Q: The target is a CdiI immunity protein domain-containing protein from Acidobacteriota, or possibly one domain of it: MLKRRAAVKKRYGRFFDQVSEILFRNDPIGINFEDNTDEYEPEVETILPRLSECNSHEDVLLVVHEEFRKWFNGDAGPRTNYTRISQEIWDAWQRSELKSKTWQ

The starting design is a 73-residue minibinder: SENMTPEEIEEKKEDLIVDIELEIDKLEVLIKQLEEMLKSGKSSKEEIIKQISKIIQQSIRLIKVIIDYLKLN

Structure prediction before any mutation:
Amino acid sequence: MLKRRAAVKKRYGRFFDQVSEILFRNDPIGINFEDNTDEYEPEVETILPRLSECNSHEDVLLVVHEEFRKWFNGDAGPRTNYTRISQEIWDAWQRSELKSKTWQ
Amino acid sequence: SENMTPEEIEEKKEDLIVDIELEIDKLEVLIKQLEEMLKSGKSSKEEIIKQISKIIQQSIRLIKVIIDYLKLN
């Protein structure tokens, strides 16, 4: 069992699944092979802890692209492939993280 | 990091081994799909090349996890 991923899933609850679905649906690396909705959970695991650093959609774009580059040996395609993904994540983050952000 | 306990290192190794197994399972599906595409003869060259591209990308992520594991040894 992946203890680290389970901890991130517990910390972020439904938001983990929302971001996982966003990544799966957009399939930025092109590796989906059916209805494997958990395909991008490794990337979700490393993206979510960095979202508290973000103050805009542009910050999310940089974080998402950087994490994908880390997972794919430095080449995850152009940053522009992640614009829709980062917008959807940013929108979902604002709806679900308002409590944690207002506590800072 | 230079003060990580042996127990902490073993736990990370166990997590990475499970990660490796999960990525191998995904890669196995993609390879089986390529085999079926080649046997059927119904796929275009473009579709076959795209499937090979998926296998390459999945392999890159698997290699990243294996390297992370080896760094702990």
């Amino acid at each position: 069992m992946l203890k680290r991923r389970a901890a991130v899933k517990k910390r972020y609850g439904r938001f983990f699944d929302q971001v996982s679905e966003i990544l799966f649906r957009n399939d930025p690396i092109g590796i989906n092979f059916e209805d494997n909705t958990d395909e991008y959970e490794p990337e979700v695991e490393t993206i979510l802890p960095r979202l508290s650093e973000c103050n805009s959609h542009e910050d999310v774009l940089l974080v998402v692209h950087e994490e994908f580059r880390k997972w794919f040996n430095g080449d995850a395609g152009p940053r522009t492939n992640y614009t829709r993904i980062s917008q959807e994540i940013w929108d979902a983050w604002q709806r679900s993280e308002l409590k944690s952000k207002t506590w800072q | 990091s230079e003060n990580m306990t042996p127990e902490e290192i073993e736990e990370k190794k166990e997590d990475l081994i499970v990660d490796i197994e999960l990525e191998i399972d995904k890669l196995e599906v993609l390879i089986k799909q390529l085999e079926e595409m080649l046997k059927s003869g119904k796929s275009s060259k473009e579709e076959i090349i795209k499937q090979i591209s998926k296998i390459i990308q999945q392999s890159i992520r698997l290699i990243k996890v294996i390297i992370d594991y080896l760094k702990l040894n």

How does it sit?

A: All structures and binding outcomes here are computed, not measured. The binder docks with two helices. In helix 1, E11, D15 and D19 pair with the target's basic K3, R4 and R5. Further along, K26 pairs with target E39 and joins V29 and L30 against target F33. In helix 2, K54 and Q57 lie along the target's I29–N32 loop, while I60, R61 and K64 cover target W71 and F72. R61 also forms salt bridges with target E39 and E43.

Q: Does K26Y+R61E+V65I give better predicted affinity?

A: No, far poorer, and no reliable pose emerges. Binder K26 and R61 both lose their positive charge, and E61 would face the acidic target E39 and E43, suggesting repulsion. V65 only grazed target W71.

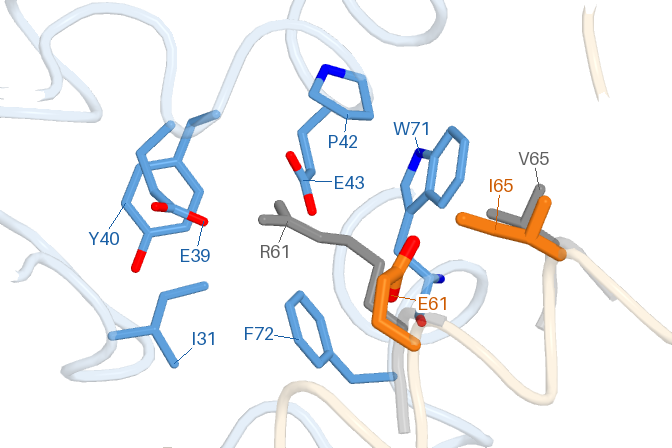
R61E and V65I laid onto the earlier pose near target E39, E43 and W71, with old side chains gray, new ones orange and target residues blue. Each close-up shows one of several predicted models, with close polar atoms joined by dashes; the text follows the consensus of the predictions, so the two can differ.

Q: Does D15I+K26D+K64F sacrifice modelled binding strength?

A: Yes, heavily, and the binder's placement becomes uncertain. Isoleucine cannot keep D15's salt bridge to target R4, and D26 would put an acid beside target E39. Phenylalanine's fit at K64's spot on target W71 remains unknown.

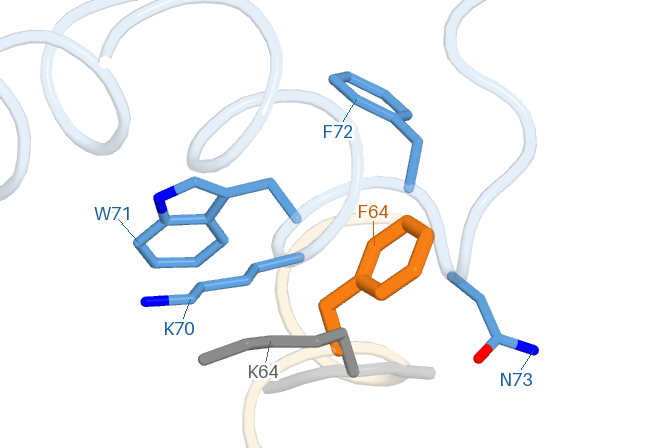
K64F near target K70, W71 and F72.

Q: Would E11Y+Q33H+Q57M hurt the predicted grip?

A: Yes, badly, leaving no dependable pose. The mutations remove E11's charge pairing with target K3, alter Q33's hydrogen bond to the target F33 backbone, and replace Q57 against target I29 and I31. Their effects cannot be separated.

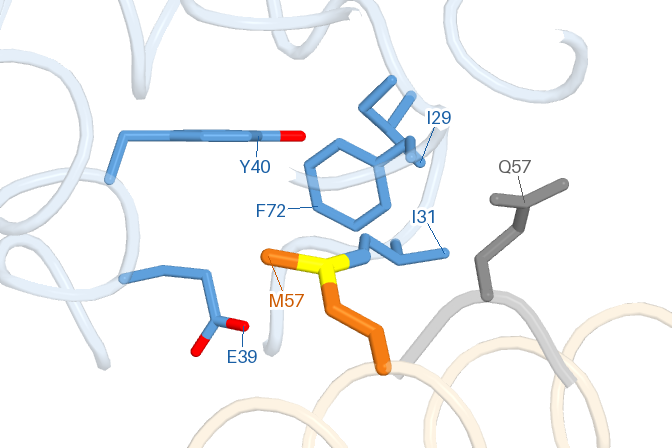
Q57M near target I29, I31 and F72.

Q: Does E11S+K26Y+R61N improve computed affinity?

A: No, it is far poorer, without a settled pose. Neutral residues replace the binder's partners for target K3, E39 and E43, so losing attraction may be costly even without added repulsion.

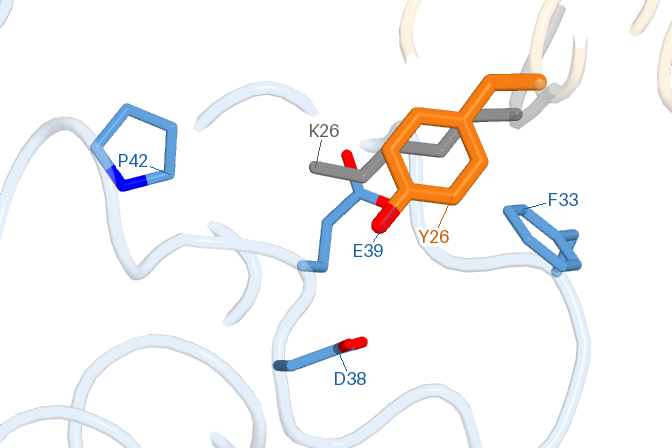
K26Y laid onto the earlier pose near target F33 and E39.

Q: Does V29I+Q57L+N73Q cost predicted strength?

A: Yes, a great deal, and docking is unresolved. V29 grows slightly against target F33, Q57 becomes a branched hydrophobe beside target I29 and I31, and the binder's loop residue N73 had no steady contact. The contacts don't explain so large a loss.

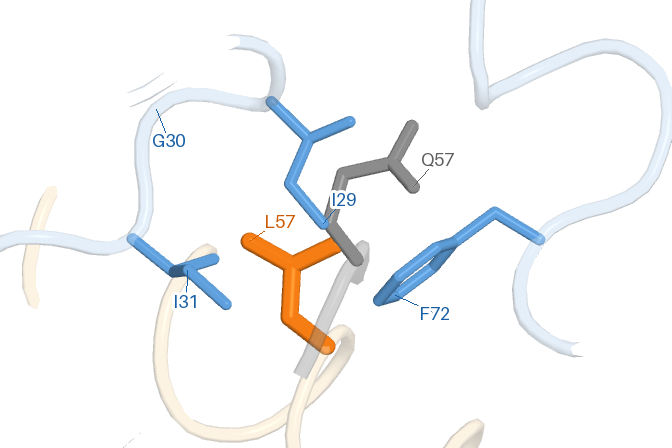
Q57L near target I29, I31 and F72.

Q: Would K12E+Q57M+Q58R weaken the modelled grip?

A: No, it would improve it, making this the best design so far. Binder position 12, previously out of contact, now forms a salt bridge with target R4. M57 rests against target I29, F72 and D75, plausibly helped by its flexible, nonpolar chain. Q58 only brushed target I31 and E39, whereas R58 lies on I31, hydrogen-bonds to its backbone and pairs with E39. Binder L16 takes over from V18 and L22 on target L2. The credit is shared, and Q57M was also part of an earlier losing variant.

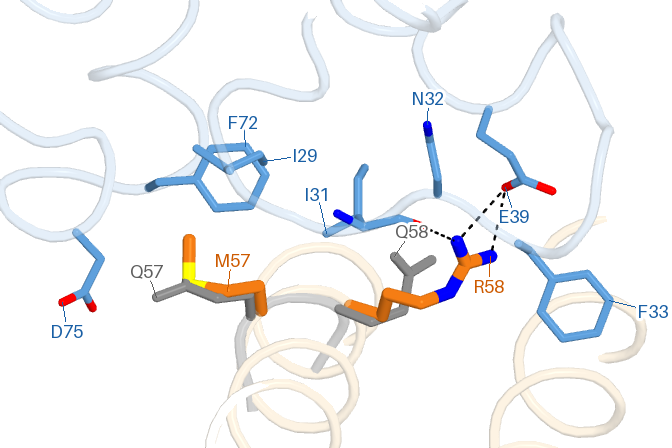
Q57M and Q58R near target I29, I31, E39 and F72.

Q: Building on that, does L16V+D19W+K54Q raise predicted affinity?

A: No, it falls sharply. The shorter V16 no longer reaches target L2, and W19, like D19, only skims L2 and R5. Q54 hydrogen-bonds to the backbone of target I31 and N32 but loses K54's contact with target G30. Binder K26 also leaves target F33, so lost packing may be responsible.

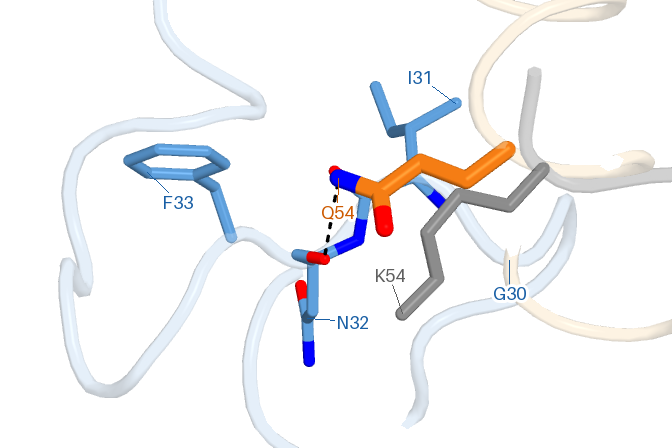
K54Q near target G30, I31 and N32.

Q: Does D15M+L16W+V29W give up computed strength?

A: Yes, much of it, with no trustworthy pose. Binder D15 and L16 sat against target L2, and V29 against target F33. The larger replacements may crowd those surfaces.

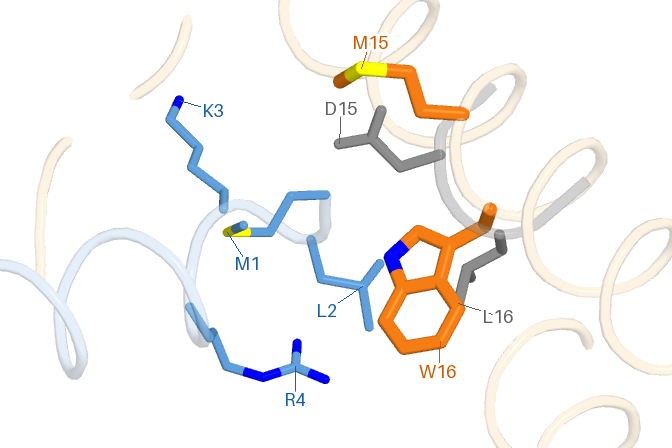
D15M and L16W laid onto the earlier pose near target M1 through R4.

Q: Would E12S+D15R+V29Y loosen the predicted hold?

A: Yes, severely, and the pose is undetermined. Serine gives up E12's salt bridge to target R4, R15 brings positive charge toward that basic stretch, and Y29 adds bulk beside target F33.

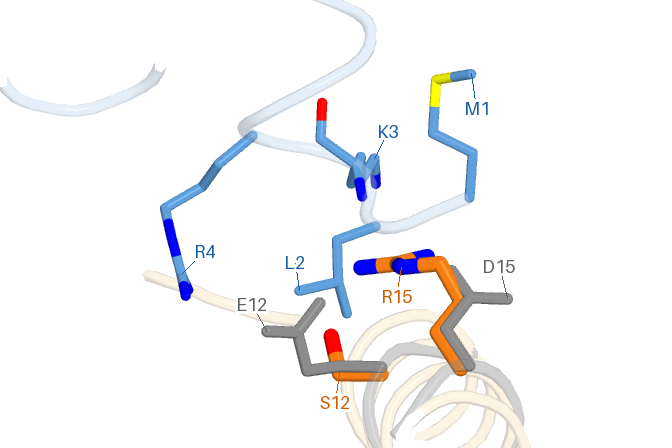
D15R and E12S laid onto the earlier pose near target L2, K3 and R4.

Q: Does E11L+K26R+R58W bring better modelled affinity?

A: No, far poorer, with no clear placement. Binder E11 and R58 lose the charges that paired with target K3 and E39. R26 stays positive, but its broader tip may fit differently between target F33 and E39.

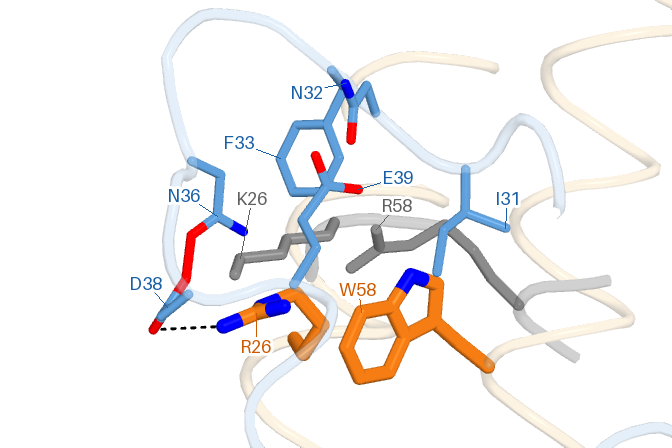
R58W and K26R near target I31, F33 and E39.

Q: Does E12D+M57A+R58E sacrifice predicted strength?

A: Yes, greatly, and no firm pose remains. D12 has less reach toward target R4, alanine removes most of M57's surface against target I29 and F72, and E58 would probably repel target E39.

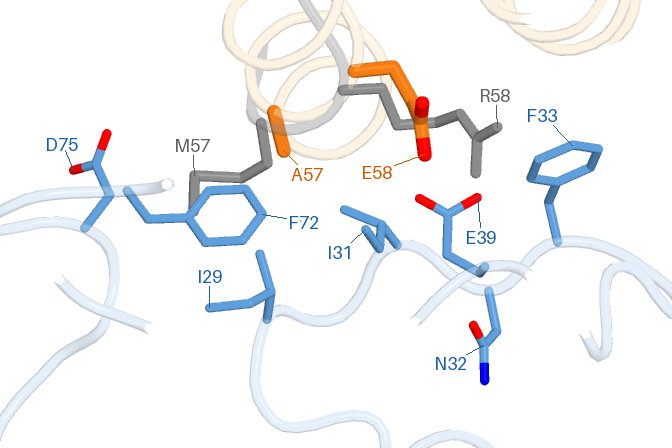
M57A and R58E near target I29, E39 and F72.

Q: Would V18A+I63T+I67K hurt the computed grip?

A: No, it would improve it, and this becomes the best design so far. None of these helical binder positions touches the target steadily, before or after. The only gain is binder D15 meeting target M1. Trimming hydrophobic side chains might adjust how the helices sit, but the contacts don't explain the improvement.

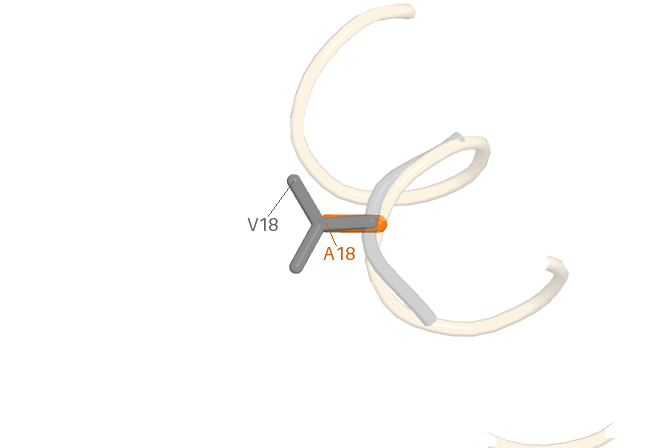
V18A, with no target residue close enough to draw.

Q: From there, does L16M+L30D+R61S improve predicted affinity?

A: No, it drops steeply, and the docking is unreliable. M16 stays hydrophobic beside target L2, but D30 puts a charge where leucine covered target F33. Serine is probably too short to span target E39, E43, W71 and F72 as R61 does.

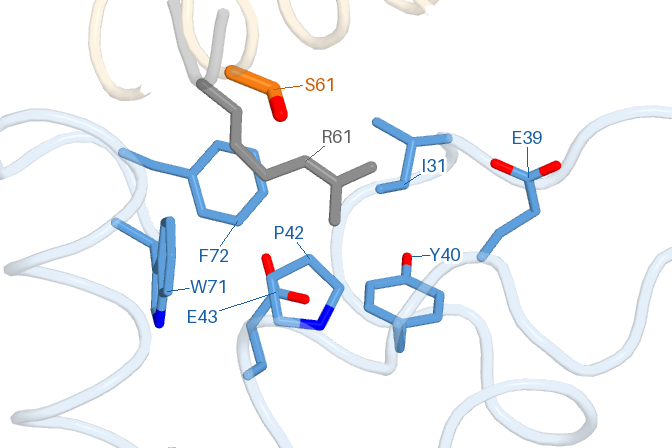
R61S laid onto the earlier pose near target E39, E43, W71 and F72.

Q: Does E12K+R61K+K64Y cost modelled strength?

A: Yes, a lot, leaving no credible pose. K12 restores a positive charge near target R4, K61 lacks arginine's flat, hydrogen-bonding tip, and Y64 puts a rigid ring where flexible lysine lay on target K70 and W71.

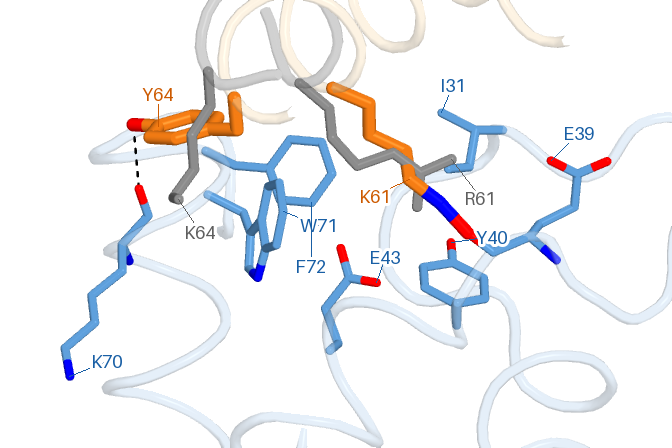
R61K and K64Y near target E43, K70, W71 and F72.

Q: Would K54A+R61Q+K64P weaken the predicted grip?

A: Yes, greatly. A54 keeps target I31 but loses G30 and the N32 backbone bond. Q61 keeps target F72, loses E39 and W71, and holds E43 by a hydrogen bond instead of a salt bridge. P64 still touches target W71 but may distort helix 2. Helix 1 also loses contact with target L2 and R5.

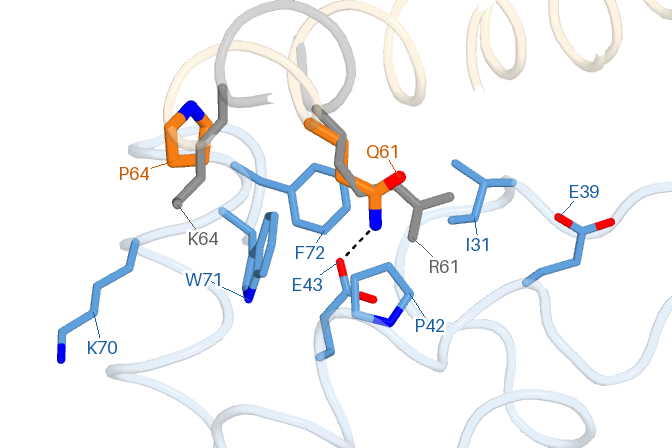
R61Q and K64P near target E43, W71 and F72.

Q: Does K26P+K54D+R58D give better computed affinity?

A: No, far poorer, with no defined pose. Proline may kink helix 1, and neither P26 nor D58 can pair with target E39 as their predecessors did. D54 is much shorter than the lysine that lay along target G30–N32.

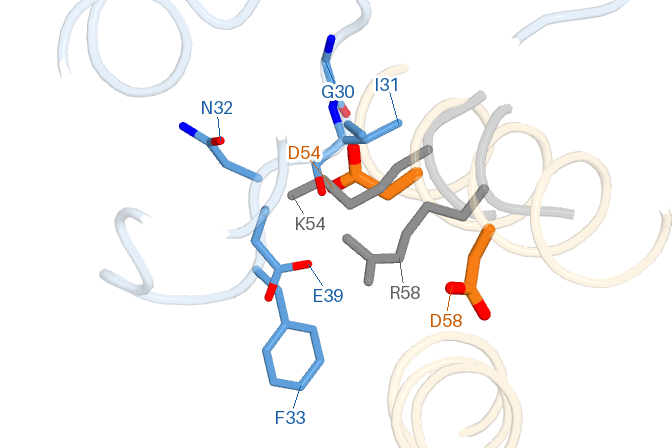
K54D and R58D laid onto the earlier pose near target I31, N32 and E39.

Q: Does E12I+D19T+R61K sacrifice predicted strength?

A: Yes, though less drastically. I12 and T19 lose the salt bridges that E12 and D19 make to target R4 and R5 in the best design so far. K61 preserves the bonds to target E43 and the E39 backbone and still touches F72, but trades W71 for P42. Lysine seems a partial substitute, though its own cost isn't isolated.

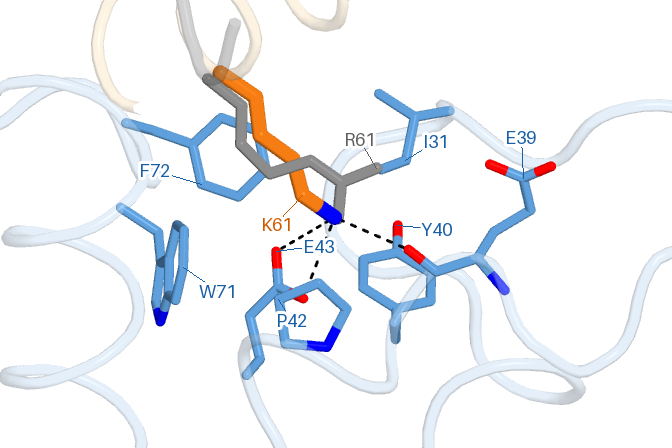
R61K near target E39, P42, E43 and F72.

Q: Would D19Q+S43Y+R58V hurt the modelled grip?

A: No, binding should hold about steady, so the best design so far stays. Q19 replaces the salt bridge to target R5 with a hydrogen bond. V58 still rests on target I31 but loses its backbone bond and the pairing with E39. The binder's loop position 43 stays out of contact. Binder D15 gains backbone bonds to target K3 and R4, and binder E23 no longer sits near the like-charged target E39, which may compensate.

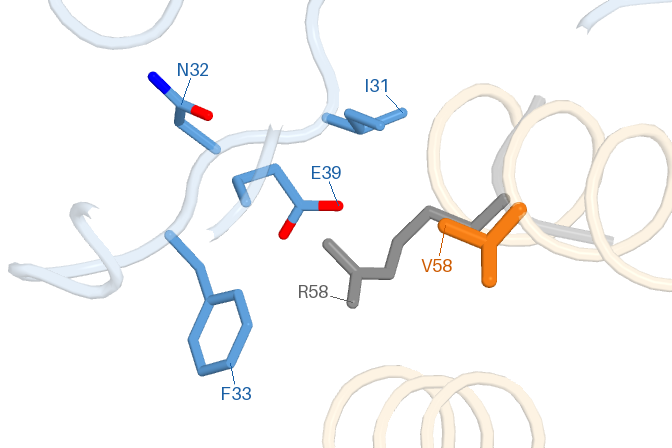
R58V near target I31 and E39.

Q: Does E12Y+D15E+M57Y improve predicted affinity?

A: No, it is far poorer, and the pose is in doubt. Y12 cannot form the salt bridge to target R4, E15 lengthens a side chain lying against target M1 and L2, and Y57 may be too rigid to fit between target I29 and F72.

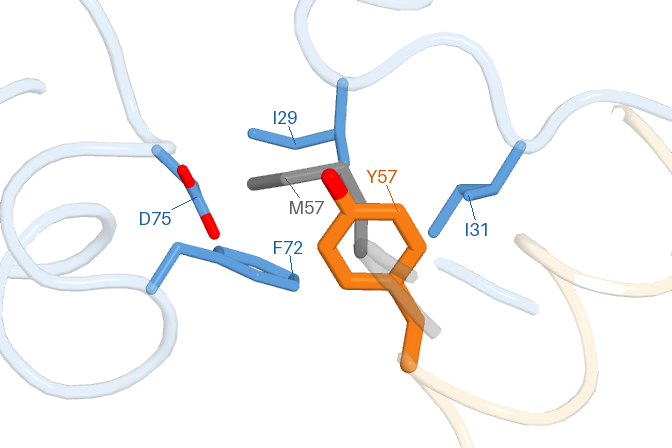
M57Y near target I29, I31, F72 and D75.

Q: Which design is best overall?

A: The one carrying K12E+V18A+Q57M+Q58R+I63T+I67K, predicted to bind far better than the start, with a confidently modelled interface: SENMTPEEIEEEKEDLIADIELEIDKLEVLIKQLEEMLKSGKSSKEEIIKQISKIIMRSIRLTKVIKDYLKLN

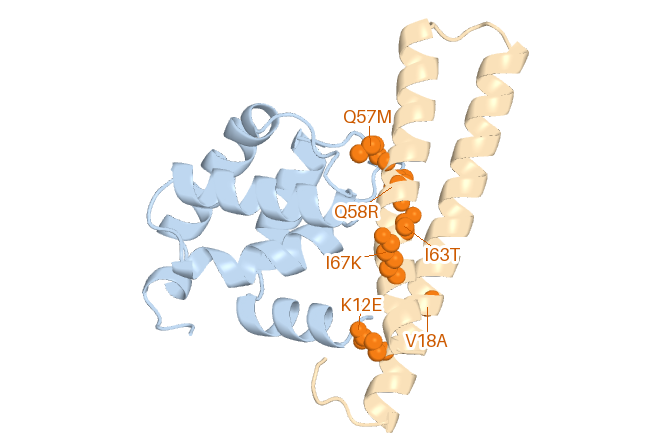
The final complex, with the target pale blue, the binder pale orange and side chains that differ from the start as orange spheres.

Q: What does this target want from a binder?

A: The predictions favor matched charges around hydrophobic packing, though mutations always came in groups, so each preference is an inference. The target's basic N-terminus suits binder acids: E12 and D68 for R4, D19 for R5, and the short D15 beside M1 and L2. Its acidic E39 and E43 suit binder K26 and R61, whose long chains also cover target F33, W71 and F72. Every variant replacing either fares worse.

For packing, the predictions favor binder L16 on target L2, V29 and L30 on target F33, M57 and I60 on target F72, K54 along the target's G30–N32 loop, and K64 on target W71. Positions 19 and 58 look more forgiving, since glutamine and valine hold level in one variant. Smaller or more polar residues at the noncontacting positions 18, 63 and 67 are favored as a set.

The predictions disfavor acids facing target E39 and E43, bases facing target R4, proline in the binder's helices, and bulky rings at binder positions 16, 29, 57 and 64.